# Mutating an antibody against the LexA repressor

The binder covers a patch of helices and adjoining loops on the LexA repressor from Paenibacillus. This surface offers a positively charged helix segment, a cluster of hydrophobic side chains, and a loop with exposed backbone that leads into several serines and a threonine. The binder is an antibody Fv, made of heavy and light variable domains.

Target sequence, possibly one domain of the protein: METLTKRQGEVLVAIDGFIKSHQYPPTVKELSILMGFASTSTTHSLLIQLEKKGYIHREESKPRAMKVLCQT

Starting design: VH: QVQLQQPGSELVRPGASVKLSCKASGYVFTEYDIHWVKQRPGQGLEWIGNIFPGSGNTNYNEKFKRKATLTVDTSSNTAYMELSSLTSEDSAVYFCTVDNLHYWGQGTSVTVSS VL: DVVMTQTPLSLPVSLGDQASISCRSSQSLENEFGITFFHWYLQKPGQSPKLLIYKVSNLNSGVPDRFSGSGSGTDFTLKISRVEAEDLGVYFCSQSQEGKATFGGGTKLEIK

The predicted pose of the binder on its target:
Amino acid sequence: METLTKRQGEVLVAIDGFIKSHQYPPTVKELSILMGFASTSTTHSLLIQLEKKGYIHREESKPRAMKVLCQT
Amino acid sequence: QVQLQQPGSELVRPGASVKLSCKASGYVFTEYDIHWVKQRPGQGLEWIGNIFPGSGNTNYNEKFKRKATLTVDTSSNTAYMELSSLTSEDSAVYFCTVDNLHYWGQGTSVTVSS
Amino acid sequence: DVVMTQTPLSLPVSLGDQASISCRSSQSLENEFGITFFHWYLQKPGQSPKLLIYKVSNLNSGVPDRFSGSGSGTDFTLKISRVEAEDLGVYFCSQSQEGKATFGGGTKLEIK
Repeated sequence: METLTKRQGEVLVAIDGFIKSHQYPPTVKELSILMGFASTSTTHSLLIQLEKKGYIHREESKPRAMKVLCQT
Repeated sequence: QVQLQQPGSELVRPGASVKLSCKASGYVFTEYDIHWVKQRPGQGLEWIGNIFPGSGNTNYNEKFKRKATLTVDTSSNTAYMELSSLTSEDSAVYFCTVDNLHYWGQGTSVTVSS
Repeated sequence: DVVMTQTPLSLPVSLGDQASISCRSSQSLENEFGITFFHWYLQKPGQSPKLLIYKVSNLNSGVPDRFSGSGSGTDFTLKISRVEAEDLGVYFCSQSQEGKATFGGGTKLEIK
């Protein structure tokens, strides 16, 4: 499993923390707001890398359709 | 360490354009939004806009939409801001900054002079 | 259109004094997740702003603990418990909700 960049790791921690506190995963927009990113484009780019590296799974076009597969 | 390198000064004529550079190092360039901020002498700070190098997506302060154009070159880890149709109101220091405004370049002083 | 209003505009002090700077926003800065993207900076002449405090109360690396931040909603305060000569300069508050930013007008901390 590939090593995450610092930014990718921060996003993963935020997803996991959101799930633990809410009992459901964040939407892409919610994650953007949570992280203070300029747009959902930033969030999308980082989520693609997390999924490519096997740390999350998500179904595009469906709200709250992501899960953490591997914690760091 | 995160570093944003900007040229110290630019002297330009009214009506011309100038392209300011911000060369980044110490982090993964494509993963952080880059912001630009204006400061006129003795005045406060104004947010101009931002760009995400990973996609090229931009957001602009409405005040600057027809003044500033933000671009990046990911092969050289450099962000650019082009200022057009320069007037004396554009004489200022221009900063680039990343990571929710945590890290700042030293700024480029632009002087618009006849 | 979030407006940030700082008071005072100028704050003359003697070294060793406590200093307090206020910043008020035109709307609540707390987002739906309870996170407040509100920050404090110090700018010395000829330099870029230096981050002091992020997200209301978190000290940036290397910032002395005589600096503290507090507040919520629309009202925020920066305190310096014992002013030193290196603390003189212009302080700015800012908000960065949704990746956009606005700044307060600044407070000049200067020797009385």

All structures and binding outcomes here come from computation, and none has been measured. Residues are numbered sequentially along each chain, not by an antibody scheme. Each mutant is made from the running best, initially the starting design, and compared with it.

## Heavy F52S

Heavy Phe52, in CDR-H2, rests against target Thr42 and Ser45, and F52S exchanges its ring for a small hydroxyl. The modelled interaction gets stronger, and this mutant becomes the running best.

Ser52 only grazes target Ala38, Ser39, Ser41 and Thr42. Elsewhere, heavy Asn100 gains a hydrogen bond to the backbone of target Met35, while heavy Val28 and light Asn31 lose their packing against target Thr5 and Ile33, respectively. Removing bulk beside this polar patch may let the antibody settle differently.

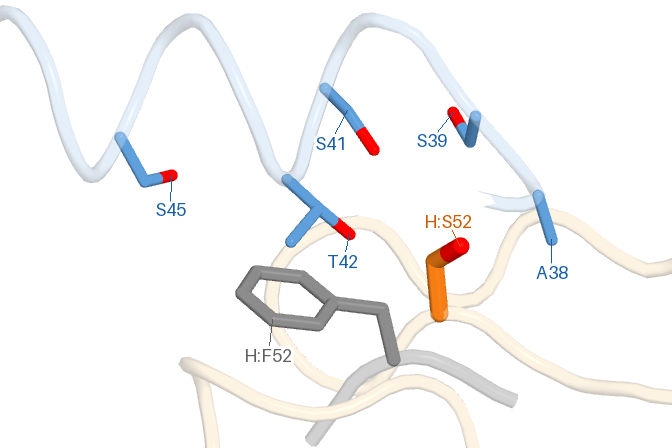
Heavy F52S, with the old side chain gray, the new one orange, and target Ala38, Ser39, Ser41, Thr42 and Ser45 blue. Dashes in these pictures mark polar contacts in a single prediction; the discussion ignores those that don't recur across predictions.

## Heavy N100H

In CDR-H3, histidine replaces heavy Asn100, which now bonds to the backbone of target Met35. The predicted effect is strongly negative, so asparagine stays.

His100 keeps that hydrogen bond and adds contact with target Gly36, so the contacts do not explain the loss. A rigid ring may be hard to accommodate here.

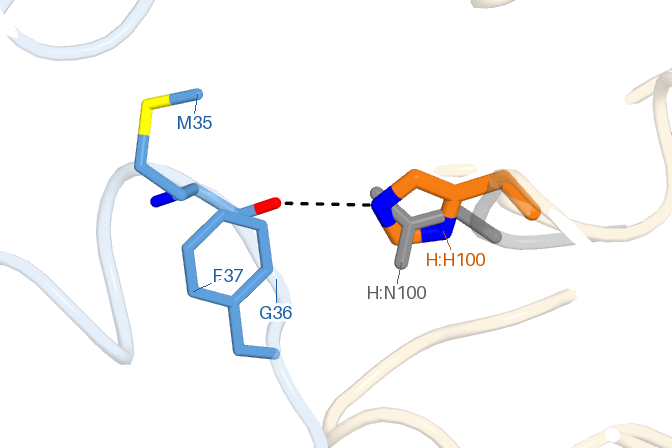
Heavy N100H beside target Met35, Gly36 and Phe37.

## Light F33Q

Light Phe33, in CDR-L1, nestles among target Phe18, Glu30, Ile33 and Leu34. Its mutation to glutamine is computed to be highly unfavorable and is dropped.

The mutant cannot be placed reliably on the target, leaving its contacts unknown. A polar amide is probably a poor substitute for an aromatic ring on this largely hydrophobic surface.

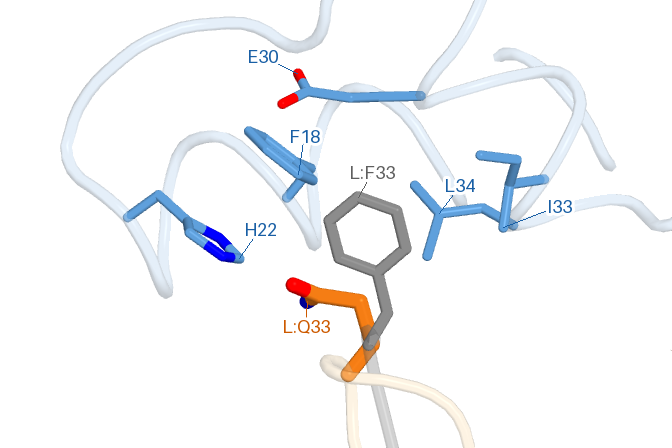
Light F33Q, overlaid on the earlier pose, with target Phe18, His22, Glu30, Ile33 and Leu34.

## Heavy E31K

Heavy Glu31, in CDR-H1, hydrogen-bonds to target Thr5 and Gln8 and lies against Thr5, Arg7 and Leu46. E31K reverses its charge. The modelled interaction gets much weaker, and glutamate is retained.

No dependable binding geometry emerges. Lysine cannot accept hydrogen bonds as a carboxylate does, and it would probably be repelled by target Arg7.

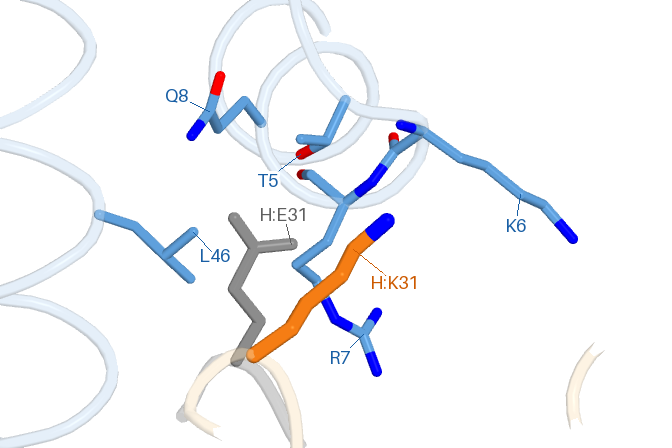
Heavy E31K, overlaid on the earlier pose, with target Thr5, Lys6, Arg7, Gln8 and Leu46.

## Heavy Y32S

The neighboring heavy Tyr32 leans on target Arg7. With serine in its place, the predicted effect is negative, and the running best stands.

Ser32 makes only marginal contact with target Arg7 and Thr42, although heavy Asp99 gains a salt bridge to target Lys6. Aromatic rings offer arginine a broad surface, and the new charge pair apparently does not make up for losing it.

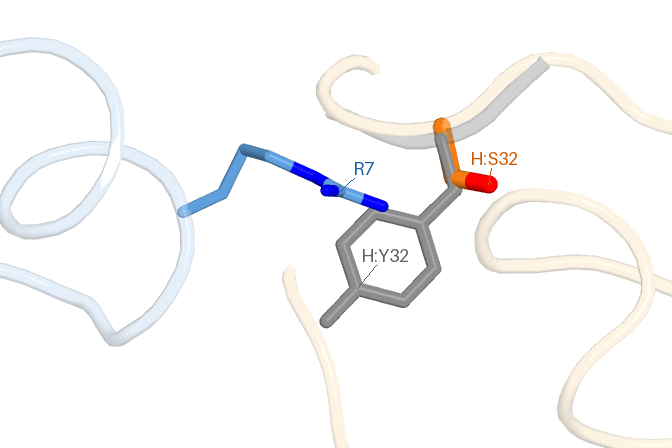
Heavy Y32S next to target Arg7.

## Heavy G54P

Heavy Gly54, in CDR-H2, has no consistent contact with the target. Changing it to proline is computed to be favorable, and G54P joins F52S in the running best.

Pro54 sits against target Ser41 and Ser45. Proline also restricts the backbone, so the gain could reflect added contact, a stiffer loop, or both.

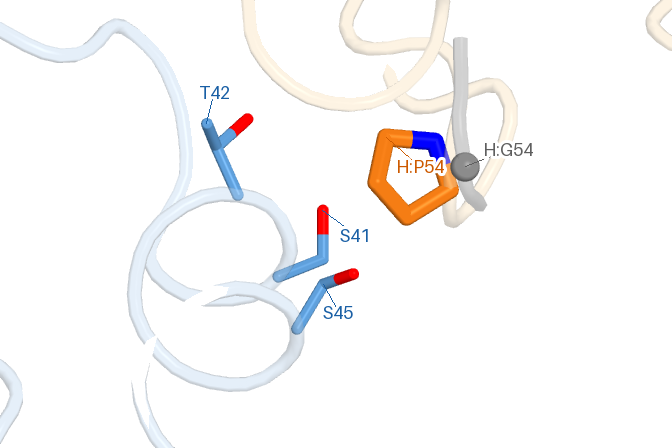
Heavy G54P with target Ser41, Thr42 and Ser45.

## Heavy E31N/light F33T

Asparagine replaces heavy Glu31, the hydrogen-bond partner of target Thr5 and Gln8, while threonine replaces light Phe33 at the cluster around target Leu34. The modelled interaction gets far weaker, and neither mutation is kept.

The complex is too uncertain for contacts to be assigned. Losing either the charge or the ring could be responsible, as the earlier single mutants suggest, but their shares cannot be separated.

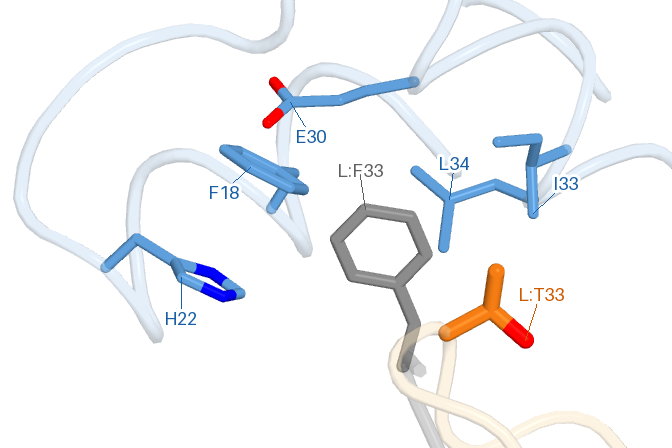
Light F33T, overlaid on the earlier pose, with target Phe18, His22, Glu30, Ile33 and Leu34.

## Heavy T30I

Heavy Thr30, in CDR-H1, brushes target Thr42 and Ser45, and T30I makes it hydrophobic. The predicted effect is neutral, so threonine remains.

Ile30 touches the same residues just as lightly, probably too little for its chemistry to matter.

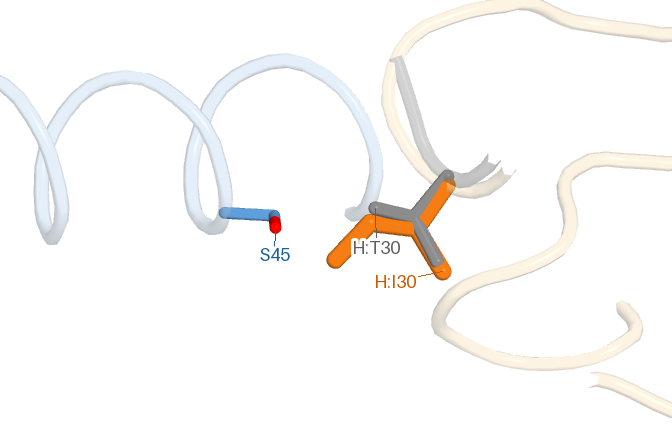
Heavy T30I near target Ser45.

## Heavy D33V/D99W

Heavy Asp33, in CDR-H1, contacts target Ala38 and hydrogen-bonds to its backbone and to Thr42. Heavy Asp99, in CDR-H3, forms a salt bridge with target Arg7 but also lies near the like-charged Glu10. Substituting valine and tryptophan, respectively, is computed to be very unfavorable, and both aspartates stay.

The mutant has no trustworthy predicted placement. Hydrophobic side chains cannot reproduce the carboxylates' bonds, and tryptophan may also crowd the interface, though either mutation could dominate the loss.

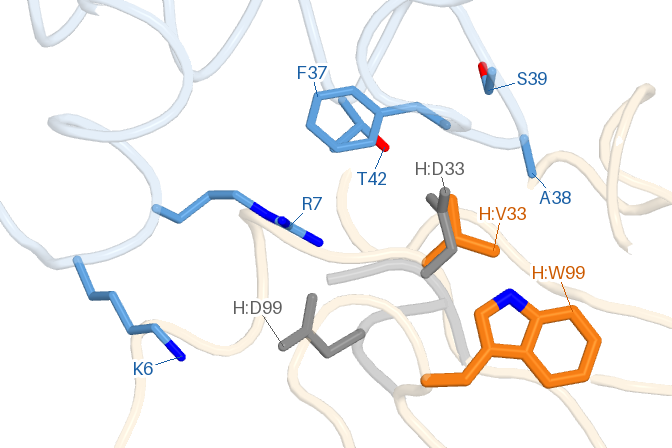
Heavy D33V/D99W, overlaid on the earlier pose, with target Lys6, Arg7, Phe37, Ala38, Ser39 and Thr42.

## Heavy Y32D/S52T

Heavy Tyr32, lying against target Arg7, becomes aspartate, and heavy Ser52, skimming target Ala38, Ser39, Ser41 and Thr42, becomes threonine. The predicted effect is sharply negative, and the pair is discarded.

Asp32 forms a salt bridge with target Arg7, Thr52 meets target Ser39, and heavy Asp99 pairs with target Lys6. However, heavy Asp33 loses its hydrogen bond to target Thr42, and heavy Pro54 its packing against target Ser45. The missing ring or the added methyl group may be at fault; new salt bridges do not guarantee a gain.

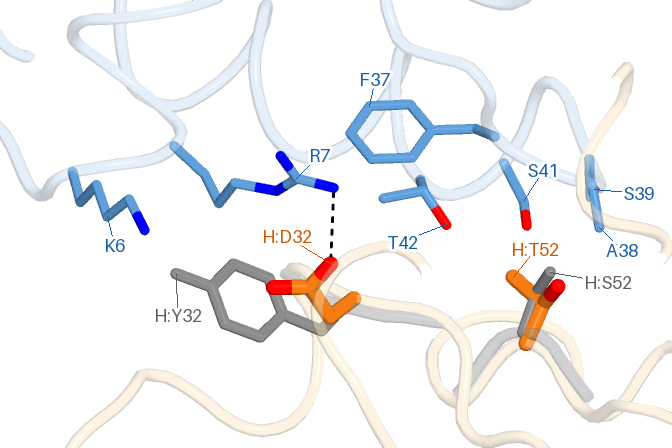
Heavy Y32D/S52T with target residues including Lys6, Arg7, Ser39 and Thr42.

## Heavy D33E/N100E

Glutamate replaces both heavy Asp33, bonded to target Thr42 and the Ala38 backbone, and heavy Asn100, bonded to the target Met35 backbone. The modelled interaction gets stronger, and both mutations enter the running best.

Glu33 preserves the aspartate's hydrogen bonds, adds one to the backbone of target Ser39, and fits against Phe37, Ala38 and Thr42. Glu100 trades its backbone bond for a salt bridge with target Arg7 and contact with target Phe37. Heavy Ser52 now hydrogen-bonds to target Ser41 and Thr42, while heavy Pro54 eases away from Ser41. Longer side chains plausibly complete a better polar network, but neither mutation can be credited alone.

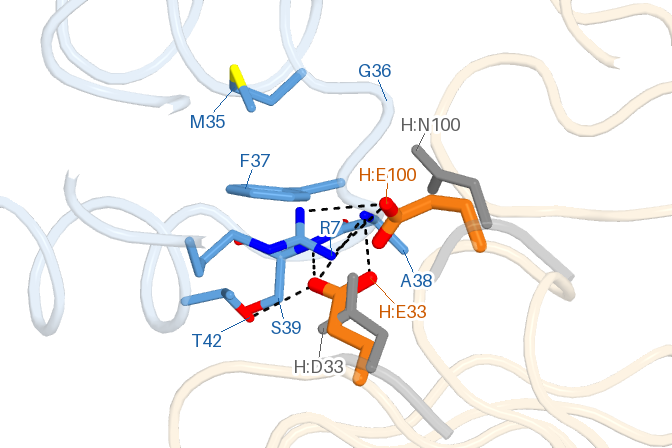
Heavy D33E/N100E with target Arg7, Met35 through Ser39, and Thr42.

## Heavy V28T/N57T

Heavy Val28, in CDR-H1, just reaches target Thr5, and heavy Asn57, in CDR-H2, lightly touches target Ser39 and Ser41. With threonine at both positions, the modelled interaction is essentially unchanged, and the mutations are not adopted.

The threonines make the same faint contacts, suggesting that both positions are peripheral.

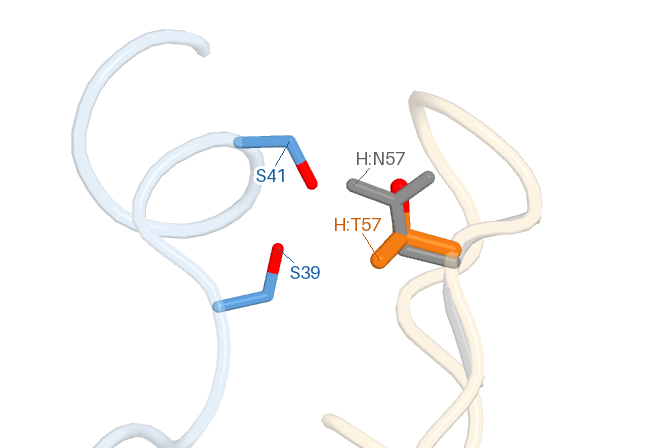
Heavy N57T beside target Ser39 and Ser41.

## Light E98M

Light Glu98, in CDR-L3, has glancing contact with target Gly36, Phe37 and Ala38. Removing its charge with methionine is computed to be neutral, leaving the running best as it is.

Met98 brushes target Lys29, Ile33, Phe37 and Ala38. Neither side chain seems to engage closely enough to contribute much.

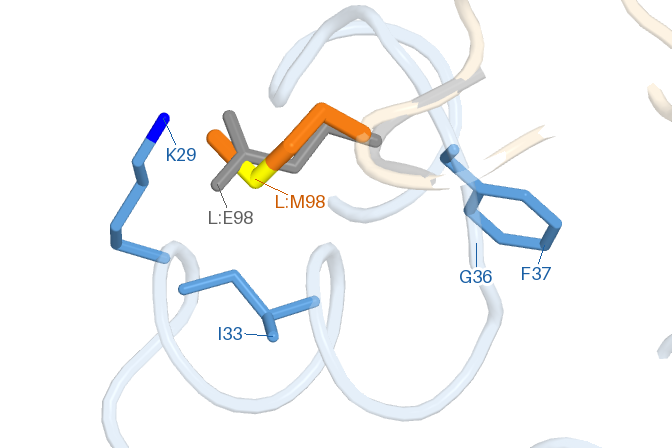
Light E98M with target Lys29, Ile33, Gly36 and Phe37.

## Heavy V28F

Heavy Val28, only loosely in touch with target Thr5, is enlarged to phenylalanine. The predicted effect is negligible, and valine stays.

Phe28 does rest against Thr5, but covering a small polar residue at the rim probably offers little hydrophobic benefit.

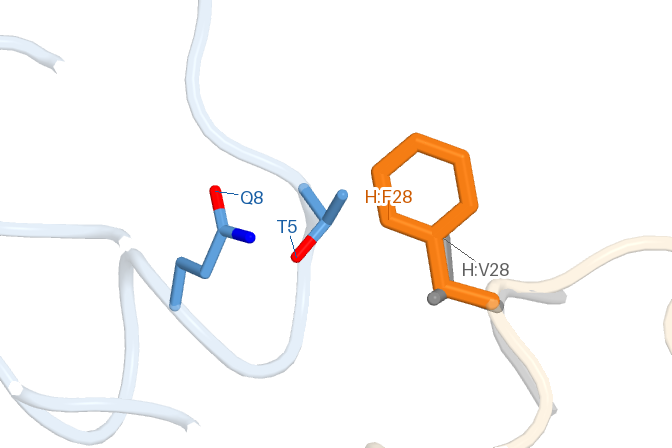
Heavy V28F near target Thr5 and Gln8.

## Heavy E100Q

Heavy Glu100 pairs with target Arg7 and contacts target Phe37. E100Q keeps its length and removes its charge. The modelled interaction stays about the same, and the running best keeps glutamate.

Gln100 hydrogen-bonds to the target Met35 backbone and contacts Gly36. Light Asn31 gains a hydrogen bond to the target Ile33 backbone, while light Gly99 loses its backbone bond to target Gly36. The salt bridge thus appears replaceable. Histidine makes the same contacts as glutamine yet fares badly in an earlier background, so flexibility may matter more here than charge.

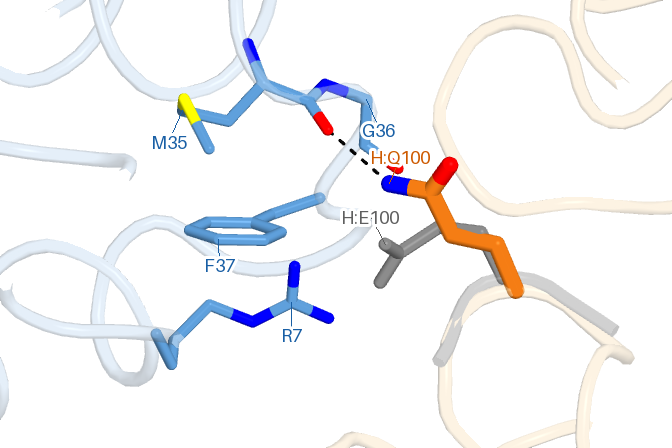
Heavy E100Q with target Arg7, Met35, Gly36 and Phe37.

## Heavy D33E/F52S/G54P/N100E

The best design overall carries these four heavy-chain mutations and the original light chain. Its modelled interaction is much stronger than the starting design's, and its interface is predicted with confidence.

Final design: VH: QVQLQQPGSELVRPGASVKLSCKASGYVFTEYEIHWVKQRPGQGLEWIGNISPPSGNTNYNEKFKRKATLTVDTSSNTAYMELSSLTSEDSAVYFCTVDELHYWGQGTSVTVSS VL: DVVMTQTPLSLPVSLGDQASISCRSSQSLENEFGITFFHWYLQKPGQSPKLLIYKVSNLNSGVPDRFSGSGSGTDFTLKISRVEAEDLGVYFCSQSQEGKATFGGGTKLEIK

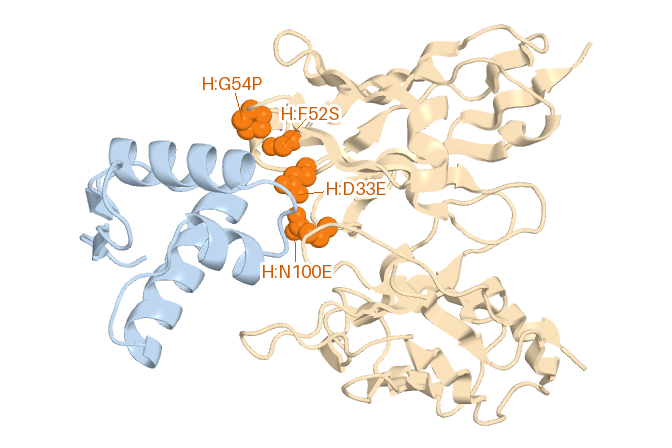
The whole final complex, with the target pale blue, the binder pale orange, and side chains that differ from the start as orange spheres.

Around target Arg7, the predictions favor acidic and aromatic partners: heavy Glu31, which also bonds to target Thr5 and Gln8, heavy Tyr32, and probably heavy Asp99, which is mutated only as part of a pair. At the hydrophobic cluster they favor the ring of light Phe33, with light Ile35 and Phe37 covering the adjacent surface.

Along target Ala38 to Ser45, the preferred arrangement combines a long carboxylate at heavy 33, a small hydroxyl at heavy 52 and proline at heavy 54. Heavy 100 accepts a flexible polar side chain, either glutamate or glutamine. The mutations tried at heavy 28, 30 and 57 and light 98 make little predicted difference.

The predictions argue against lysine at heavy 31, bulky rings at heavy 52 or 100, hydrophobic replacement of heavy 33 and 99 together, and giving up the aromatic ring at heavy 32 or light 33 for a polar side chain.